# Mutating an antibody Fv against a bacterial UPF0102 protein

The starting design is an antibody Fv that sits against a helix and neighbouring strand of the bacterial UPF0102 protein CL565_03180.

Target: MRKSSYRTGLLAEAFAKWFLRAKGYRILAQRYKVRGGEIDIVASRGKVLAFVEVKARASKELAAYAITEKGKKRMTTAVKTWLMKHPEEARKVIRYDAMLIKLPFFIKHLDNAWMD

Starting design: VH: EVQLQESGPSLVKPSQTLSLTCSVTGDSITYNFWSWIRKFPGNKLEYMGYIDDDGRTRYHPSLKSRISITRDTSKNQYYLQLNSVTTEDTATYYCASFGSLVWGAGTTVTVSS VL: DIVLTQSPATLSVTPGDSVSLSCRASQSIEISLHWYQQKSHESPRLLIKYASFRASGIPSRFSGSGSGTDFTLSINSVETEDFGMYFCQQVESVLLTFGGGTKLEIK

This is the structural model for those sequences.
């Protein structure tokens, strides 16, 4: 049960990276963790810098997606640290995205899934 | 259940344009990326290109000057157009989801005078 | 381009034998490799995704292993329905490439 959920999460993240690269994104970081925060994927395309949360779903229903206030705080903590280490990226348009994945057929990339 | 079905001519003359249709049933084509793959005589597979969920395309560099992949979301179909064909384009053509997780049945196209 | 080299080209076995098929990549692709089976007059069927994850409905006698450049598909106790072509496919690059295939045939 837990191994299956863990393996499904790893597979969903591998697919997310692959689909983002296929859309022309450059992957800048994967599974970025700091004290008190984390980001699943950091990706850029042109003038956009996207901080992406990957969600493996049992259904493709989009209306159920919501990030918690704790989740927002954890991501923001990691984003601040990442930007401090990568000042060359600070001029880009920052987005907080989600990728909803139900293998093998459903993949949905939500631009601006939430706002700071 | 998602299903893909290719349709189009089985014979095309050299220098003409090969046009194929992939009909997708079981889900909207806006929820994935969609590709064309061909199998040459001798069992060599070539990934030709794909169209993403935003309608953007990417093509194999060797085909870039002659290939076009398009879609019609209202018909839930996507298309292959290959210009200026030669006998070397004789192959079985497959539509498939981007990760090649689901394939159509394939359609054999012969390029001959 | 990432080149995938499959070996052997042909593998002749008796049902009940256990076999291993090799796929070698020209550069590291980490675990970004899929395995397909294609029987005569059928479209390819996904067996293994990301080197080791069996696709839905695939019998447990199929397993995959490897990472980096060397990958193996194993079939424990080959059954008569397993004969056909086997292809590896890399999914590290955005434009995918396939191996040349291994034909599994009855001895």
């Amino acid at each position: 049960m837990r191994k299956s959920s863990y393996r499904t999460g790893l597979l969903a993240e591998a697919f997310a990276k692959w689909f983002l690269r296929a859309k022309g994104y450059r992957i800048l970081a994967q599974r970025y963790k700091v004290r008190g925060g984390e980001i699943d994927i950091v990706a850029s395309r042109g003038k956009v810098l996207a901080f992406v949360e990957v969600k493996a779903r049992a259904s493709k229903e989009l209306a159920a997606y919501a990030i918690t206030e704790k989740g927002k705080k954890r991501m923001t903590t990691a984003v601040k640290t990442w930007l401090m280490k990568h000042p060359e990226e600070a001029r880009k348009v920052i987005r907080y995205d989600a990728m909803l994945i139900k293998l093998p057929f459903f993949i949905k990339h939500l631009d601006n899934a939430w706002m700071d | 259940e998602v299903q893909l079905q290719e349709s189009g001519p089985s014979l095309v003359k050299p220098s003409q344009t090969l046009s194929l249709t992939c009909s997708v049933t079981g889900d909207s084509i806006t929820y994935n990326f969609w590709s064309w793959i061909r199998k040459f005589p001798g069992n060599k597979l070539e990934y030709m290109g794909y169209i993403d969920d935003d309608g953007r395309t990417r093509y194999h560099p060797s085909l870039k000057s002659r290939i076009s992949i398009t879609r019609d979301t209202s018909k839930n179909q996507y298309y292959l157009q290959l210009n200026s064909v030669t006998t070397e384009d004789t192959a079985t053509y497959y539509c498939a989801s981007f990760g090649s997780l689901v394939w159509g049945a394939g359609t054999t196209v012969t390029v001959s005078s | 381009d990432i080149v995938l080299t499959q070996s052997p080209a042909t593998l002749s076995v008796t049902p009940g034998d256990s076999v291993s098929l090799s796929c070698r990549a020209s550069q590291s692709i980490e675990i970004s490799l899929h395995w397909y089976q294609q029987k005569s007059h059928e479209s390819p069927r996904l067996l293994i995704k990301y080197a080791s994850f069996r696709a839905s409905g695939i019998p447990s006698r199929f397993s995959g292993s490897g990472s980096g450049t060397d990958f193996t598909l194993s079939i424990n106790s080959v059954e008569t329905e397993d004969f056909g072509m086997y292809f590896c496919q890399q999914v590290e690059s955005v434009l995918l490439t396939f191996g040349g295939g291994t034909k599994l045939e009855i001895k």

Numbering is sequential along each chain. Binder residues are marked heavy or light, and all others belong to the target. Every structure here is computed, and every binding effect is predicted from those models rather than measured.

The light chain covers the helix from Arg7 to Arg21. The heavy chain meets Phe15, Trp18, Phe19, Ala22 and Lys23, and its CDR-H1 runs beside the strand from Phe105 to Lys108.

## Light Ser32 to Asp, light Leu96 to Pro

Problem: Is predicted complex formation favoured or disfavoured by these mutations?

Solution: Disfavoured. In the starting design, light Ser32 has no lasting target contact and light Leu96 rests on Trp18. The variant cannot be placed reliably, so either the added charge or the proline could be responsible.

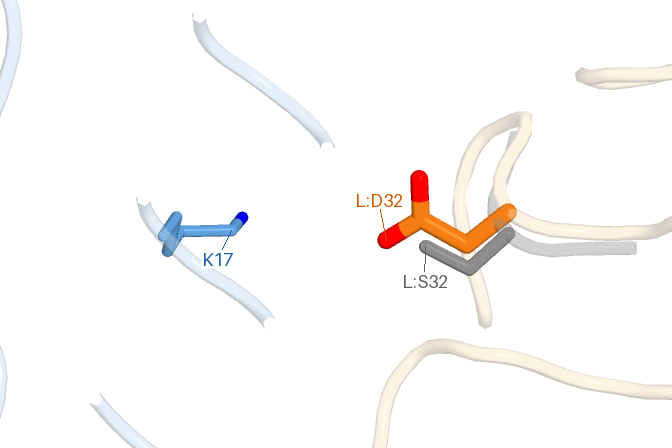
Light Ser32 to Asp near Lys17, laid onto the earlier pose, with the old side chain gray, the new one orange and target residues blue. Here and below, any dashes link polar atoms that lie close in one sampled model; the text follows the consensus of the predictions, so the two can differ.

## Heavy Gly99 to Ala, light Tyr50 to Trp

Problem: How does this variant stack up against the best design so far on predicted binding?

Solution: Ahead of it, and both mutations are kept. Heavy Gly99 only grazes Trp18, whereas alanine presses against Phe15 and Trp18. Light Trp50 keeps the tyrosine's contacts with Leu11, Ala14 and Phe15 and adds Trp18. Both plausibly bury more of the hydrophobic helix face.

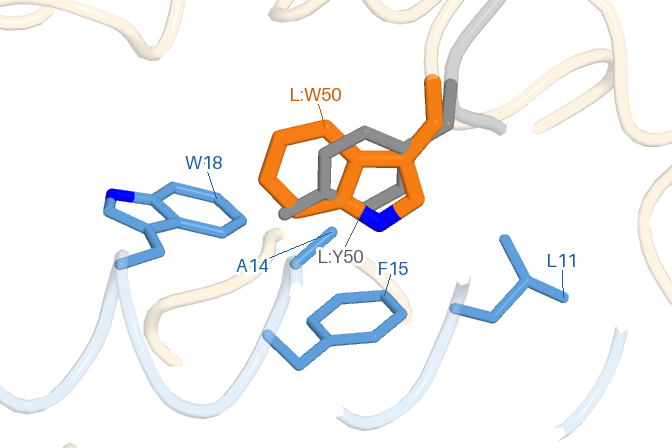
Light Tyr50 to Trp with Leu11, Ala14, Phe15 and Trp18.

## Heavy Asn32 to Gly, heavy Arg56 to Thr, light Val91 to Pro

Problem: Is predicted binding gained or reduced with these mutations?

Solution: Greatly reduced, with no dependable pose. Threonine removes the like charge of heavy Arg56 near Arg45, but glycine lacks the side chain with which heavy Asn32 hydrogen-bonds to the Phe105 backbone. Proline may also distort the loop where light Val91 meets Trp18.

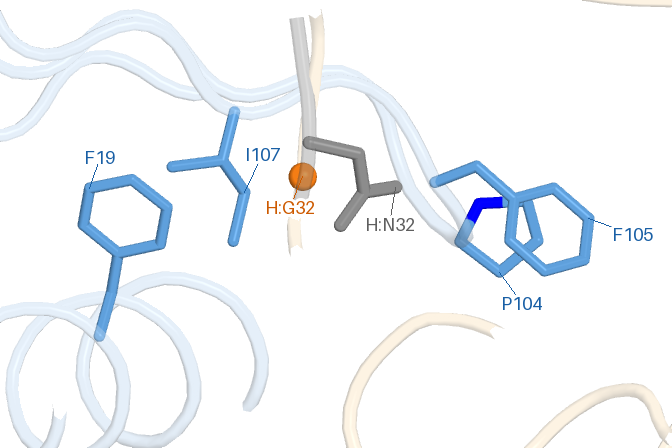
Heavy Asn32 to Gly with Phe19, Pro104, Phe105 and Ile107.

## Heavy Leu101 to Met, light Leu96 to Pro

Problem: Do these mutations improve modelled complementarity at the interface?

Solution: Yes, predicted binding improves, and both carry forward. Heavy Met101 touches Phe15 and Pro104 as leucine does, and light Pro96 still meets Trp18, so the contacts leave the gain unexplained. The proline's acceptance here casts suspicion on light Asp32 in the first variant.

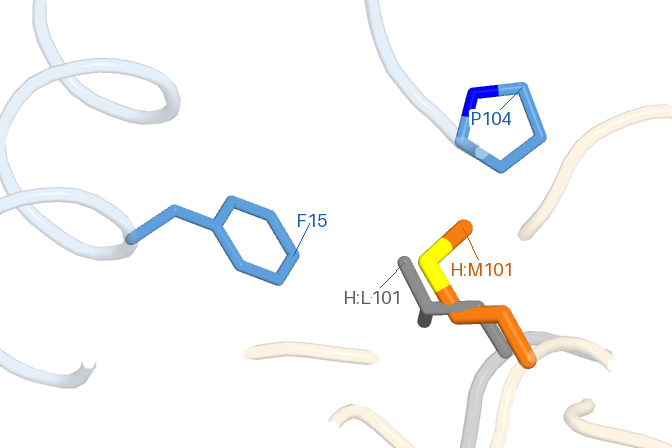
Heavy Leu101 to Met with Phe15 and Pro104.

## Heavy Arg58 to Gly, light Glu92 to Gln

Problem: Does the model favour or disfavour complex formation with this pair?

Solution: It strongly disfavours it, and the docking is uncertain. Heavy Arg58 merely brushes Gly24, while light Glu92 holds Arg21 by a backbone hydrogen bond and a salt bridge. Neutral glutamine cannot form that bridge, though glycine may also loosen CDR-H2.

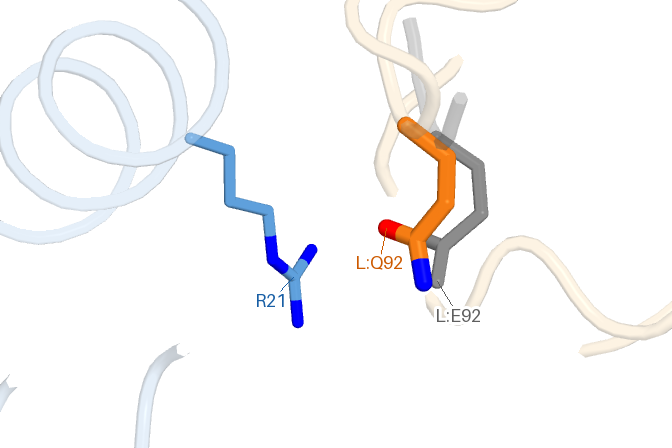
Light Glu92 to Gln with Arg21.

## Heavy Phe33 to Met, heavy Asp54 to Ser

Problem: Where does this variant stand against the best design so far on predicted binding?

Solution: Behind it. Heavy Met33 retains the ring's contacts with Phe19, Ala22 and Lys23, but heavy Ser54 gives up a salt bridge to Lys23. The backbone hydrogen bond from heavy Tyr31 to Ile107 also disappears, so the cost may reach beyond the mutated sites.

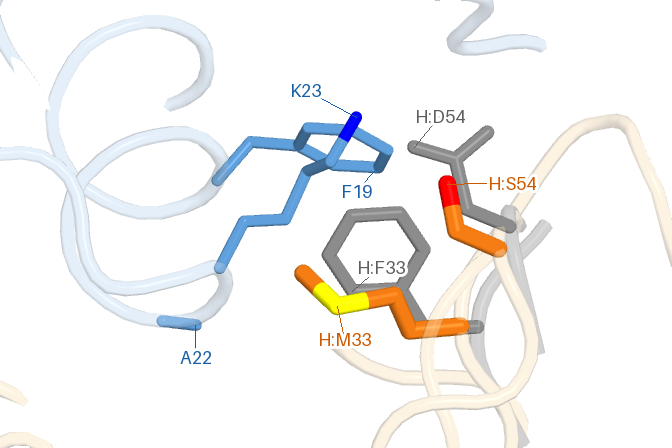
Heavy Phe33 to Met and heavy Asp54 to Ser with Phe19, Ala22 and Lys23.

## Heavy Asp27 to Pro, heavy Arg58 to Lys

Problem: Is binding expected to be gained or reduced here?

Solution: Neither; it is about unchanged, and the variant is not kept. Heavy Pro27 trades a salt bridge with Lys60 for a glancing touch on Phe105, and heavy Lys58 loses the faint Gly24 contact. Both original contacts appear dispensable.

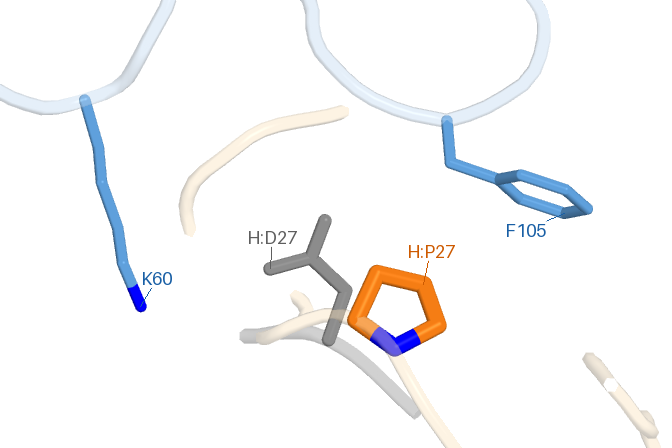
Heavy Asp27 to Pro with Lys60 and Phe105.

## Heavy Asn32 to Val, light Trp50 to Tyr

Problem: Does this pair improve the modelled fit to the target?

Solution: No, predicted binding worsens. Heavy Val32 leans on Phe105 and Ile107 but cannot replace asparagine's hydrogen bond to the Phe105 backbone, and heavy Tyr31 loses its bond to Ile107. Light Tyr50 keeps Leu11, Ala14 and Phe15 but falls short of Trp18. Either mutation could account for the decline.

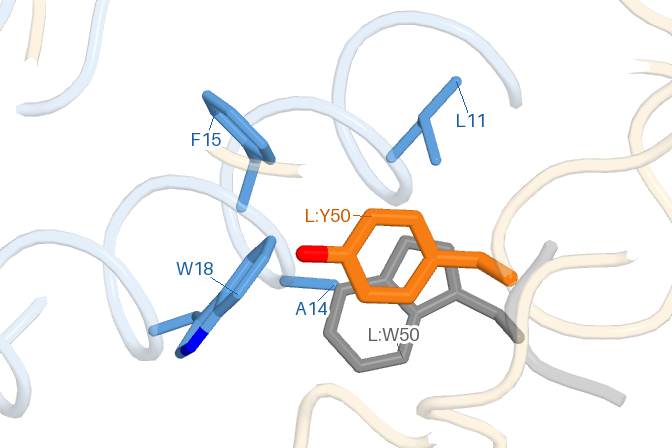
Light Trp50 to Tyr with Leu11, Ala14, Phe15 and Trp18.

## Heavy Phe98 to Ala, light Val91 to Leu

Problem: Is complex formation predicted to be favoured or disfavoured by this pair?

Solution: Neither; it is essentially unaffected, so the best design so far stays. Heavy Ala98 keeps Trp18 but loses Phe19 and Ala22. Light Leu91 meets Trp18 as valine does, and heavy Phe33 now reaches it too. Neighbours may be filling the space the ring leaves.

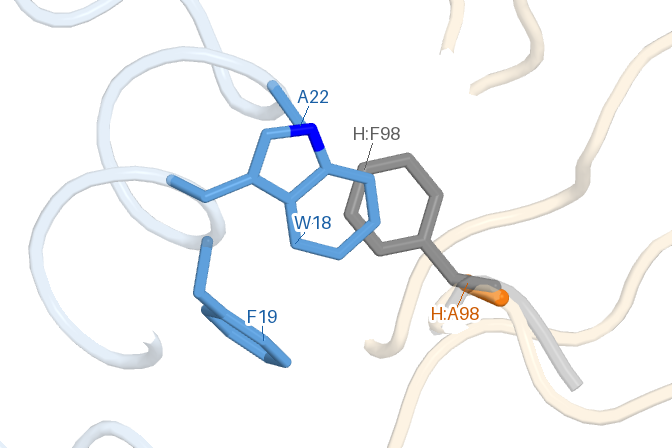
Heavy Phe98 to Ala with Trp18, Phe19 and Ala22.

## Heavy Tyr31 to Asp, heavy Val102 to Phe, light Val91 to Tyr

Problem: How does this variant's predicted binding compare with the best design so far?

Solution: Far behind it, with no trustworthy placement. Heavy Tyr31 lies against Phe106 and Lys108 and pairs its backbone with Ile107; aspartate offers much less surface for that packing. The new rings may also crowd Phe105 and Trp18, where heavy Val102 and light Val91 respectively fit.

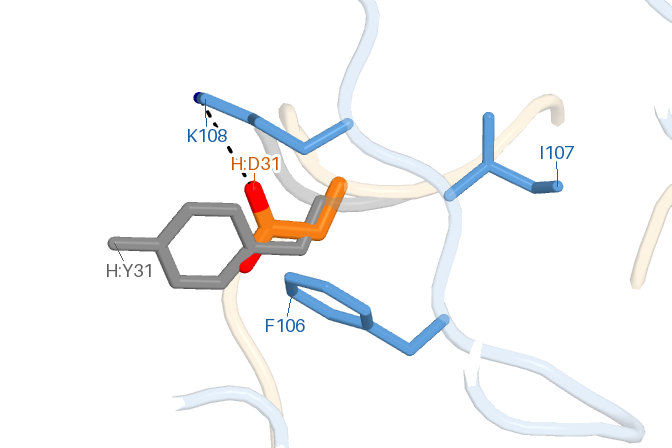
Heavy Tyr31 to Asp with Phe106, Ile107 and Lys108.

## Heavy Tyr31 to Lys, heavy Asp52 to Ser

Problem: Do these mutations bring a predicted gain or reduction in binding?

Solution: A large reduction, and the pose is unresolved. Heavy Lys31 would put positive charge near Lys108, while serine removes the acid that heavy Asp52 holds against Lys23. Both charged replacements of heavy Tyr31 accompany large losses, suggesting that its ring matters, though neither comes alone.

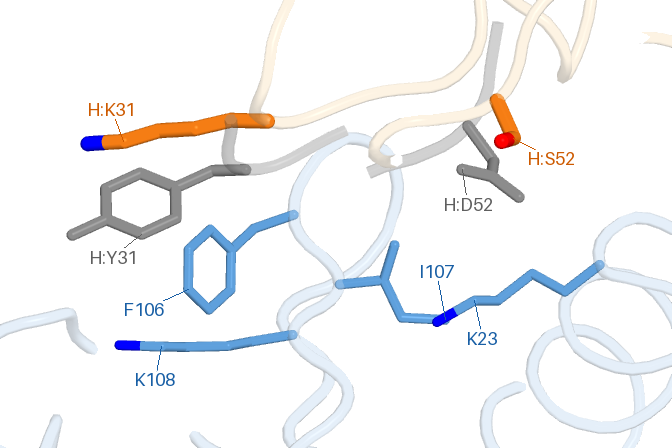
Heavy Tyr31 to Lys and heavy Asp52 to Ser with Lys23, Phe106, Ile107 and Lys108.

## Heavy Phe33 to Thr, light His34 to Tyr

Problem: Does this pair improve modelled complementarity?

Solution: No, predicted binding worsens sharply, and no clear pose emerges. Threonine is probably too short to cover Phe19, Ala22 and Lys23 as heavy Phe33 does, and tyrosine may be too large where light His34 touches Trp18.

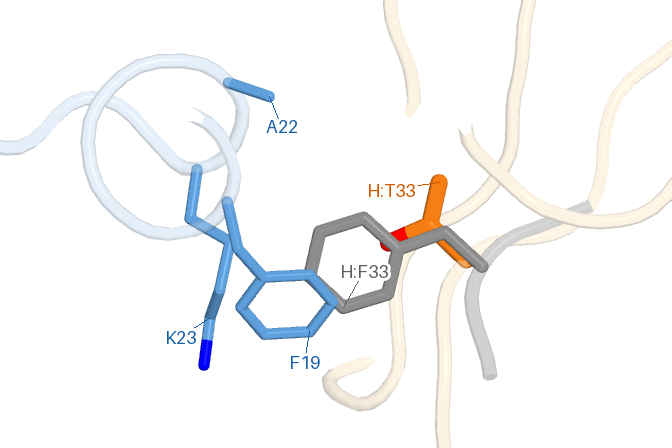
Heavy Phe33 to Thr with Phe19, Ala22 and Lys23.

## Heavy Asn32 to Ser, heavy Asp54 to Thr, light Phe53 to Tyr

Problem: Is predicted complex formation favoured or disfavoured by this combination?

Solution: Favoured, and all three are kept. Heavy Ser32 preserves the hydrogen bond to the Phe105 backbone and also nestles against that residue. Nearby, heavy Tyr31 gains Leu62 and heavy Phe33 gains Ile107, suggesting a closer seat for CDR-H1. Light Tyr53 meets Arg7 and Leu11 as before. Heavy Thr54 only skims Lys23 and light Glu92 loses its salt bridge to Arg21, so neither bridge seems essential.

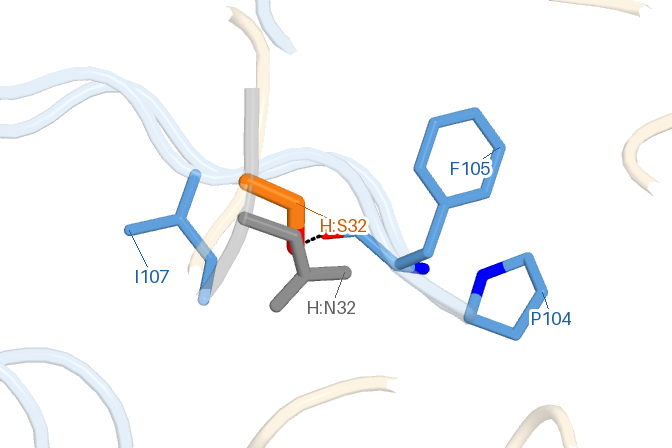
Heavy Asn32 to Ser with Pro104, Phe105 and Ile107.

## Heavy Asp53 to Tyr, heavy Phe98 to Arg, light Trp50 to Tyr

Problem: How does this variant stack up against the best design so far on expected binding?

Solution: Far behind it, without a credible pose. Heavy Asp53 forms a salt bridge with Lys23 and hydrogen-bonds to the His109 backbone, a role tyrosine is unlikely to fill. Heavy Arg98 would bring charge among Trp18, Phe19 and Ala22, and light Tyr50 offers the helix a smaller ring. Any of these may contribute.

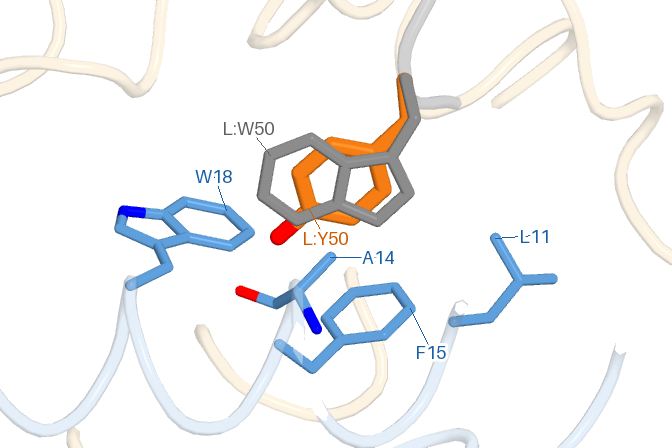
Light Trp50 to Tyr, laid onto the earlier pose, with Leu11, Ala14, Phe15 and Trp18.

## Heavy Tyr50 to Asn, light Glu92 to Gln

Problem: Is modelled binding gained or reduced with this pair?

Solution: Greatly reduced, and the arrangement is uncertain. Heavy Tyr50 touches Ala22 and hydrogen-bonds to its backbone, probably beyond asparagine's reach. Light Glu92 now holds Arg21 only through its backbone, which glutamine shares, so the contacts do not explain any cost there.

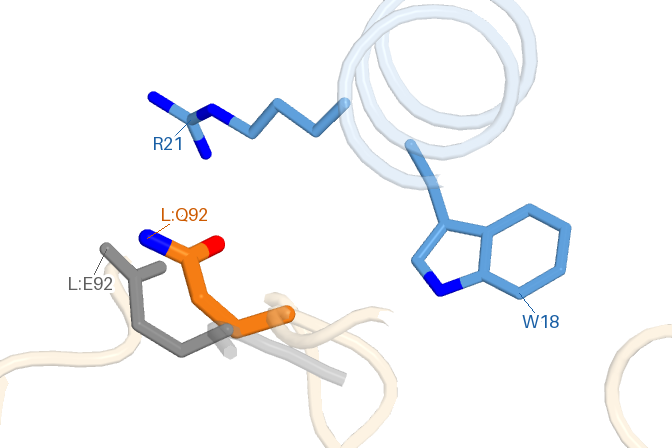
Light Glu92 to Gln with Trp18 and Arg21.

## Heavy Asp53 to Leu, light Glu92 to Gln

Problem: Do these mutations make the modelled interface more complementary?

Solution: No, predicted binding is much worse, with no settled pose. Leucine cannot make the polar bonds of heavy Asp53 to Lys23 and His109. Light Gln92 again accompanies a large loss, perhaps because even an unpaired acid suits the surface around Arg21, but it is never tested alone.

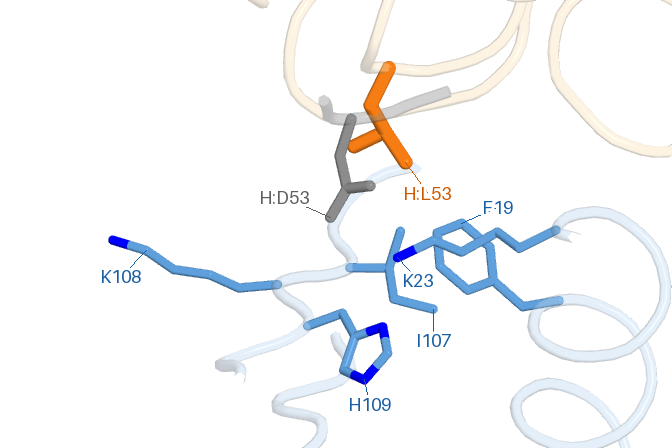
Heavy Asp53 to Leu with Phe19, Lys23, Ile107, Lys108 and His109.

## Heavy Phe98 to Ile, heavy Ala99 to Leu

Problem: Is complex formation expected to be favoured or disfavoured here?

Solution: Strongly disfavoured, and the variant finds no reliable position. Heavy Phe98 contacts Trp18, Phe19 and Ala22, and heavy Ala99 fits against Trp18. Since heavy Ala98 is tolerated in an earlier variant, crowding by these branched side chains seems likelier than loss of the ring.

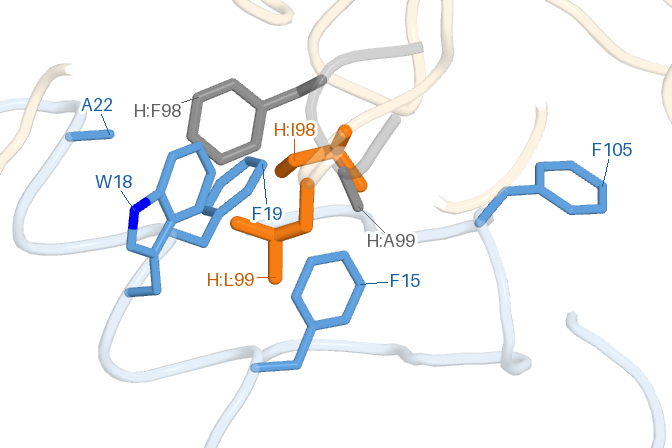
Heavy Phe98 to Ile and heavy Ala99 to Leu with Phe15, Trp18, Phe19, Ala22 and Phe105.

## Heavy Asp52 to Gln, light Lys49 to Ile

Problem: Where does this variant's predicted binding stand against the best design so far?

Solution: Behind it. Heavy Gln52 stays against Lys23 and adds a hydrogen bond to the Ala22 backbone, while light Ile49 meets Phe15 as lysine does. However, heavy Tyr31 loses Leu62, its backbone bond to Ile107 passes to heavy Ser32, and that serine stops packing against Phe105. This shift in CDR-H1 may outweigh the new bond.

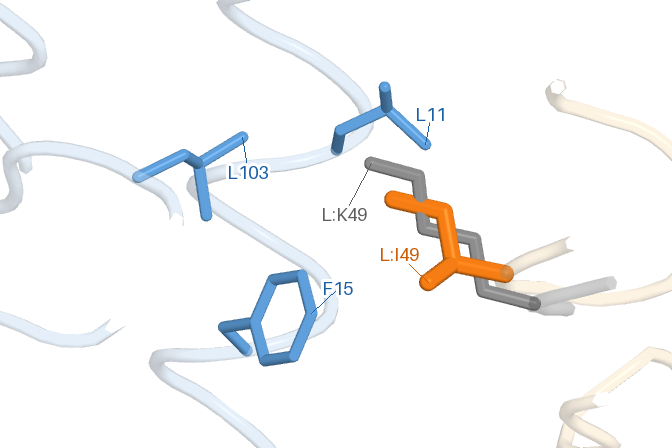
Light Lys49 to Ile with Leu11, Phe15 and Leu103.

## What this target wants from a binder

The best design overall carries heavy Ser32, Thr54, Ala99 and Met101, with light Trp50, Tyr53 and Pro96. It is predicted to bind far better than the start, and its modelled interface is moderately confident.

Final design: VH: EVQLQESGPSLVKPSQTLSLTCSVTGDSITYSFWSWIRKFPGNKLEYMGYIDDTGRTRYHPSLKSRISITRDTSKNQYYLQLNSVTTEDTATYYCASFASMVWGAGTTVTVSS VL: DIVLTQSPATLSVTPGDSVSLSCRASQSIEISLHWYQQKSHESPRLLIKWASYRASGIPSRFSGSGSGTDFTLSINSVETEDFGMYFCQQVESVLPTFGGGTKLEIK

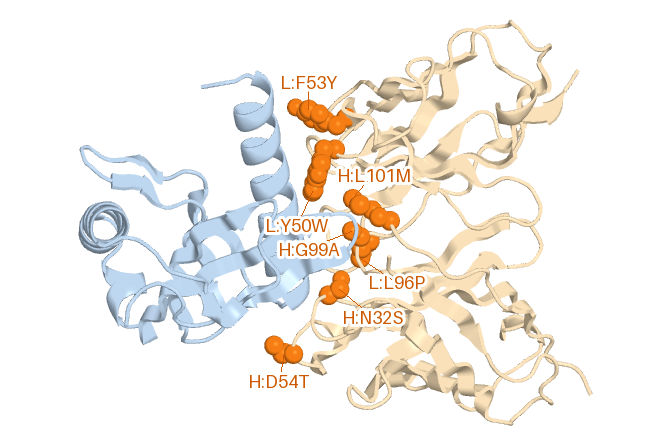
The final complex, with the target pale blue, the binder pale orange and side chains that differ from the start as orange spheres.

Mutations always come in groups here, so individual preferences are inferences. On the helix, the predictions favour close hydrophobic cover of Leu11, Phe15 and Trp18: a broad ring at light 50, a small side chain at heavy 99, methionine at heavy 101 and proline at light 96. Around Phe19, Ala22 and Lys23, they favour rings at heavy 33 and 50 and acids at heavy 52 and 53. Glutamate at light 92 is worth retaining near Arg21.

Along the strand, they favour tyrosine at heavy 31, paired with the Ile107 backbone, and a small hydrogen-bonding side chain at heavy 32 for Phe105. The salt bridges from heavy 27 and 54 look optional. The predictions argue against charge at heavy 31 or 98, extra bulk that could crowd Trp18, and changes that unseat CDR-H1 from the strand.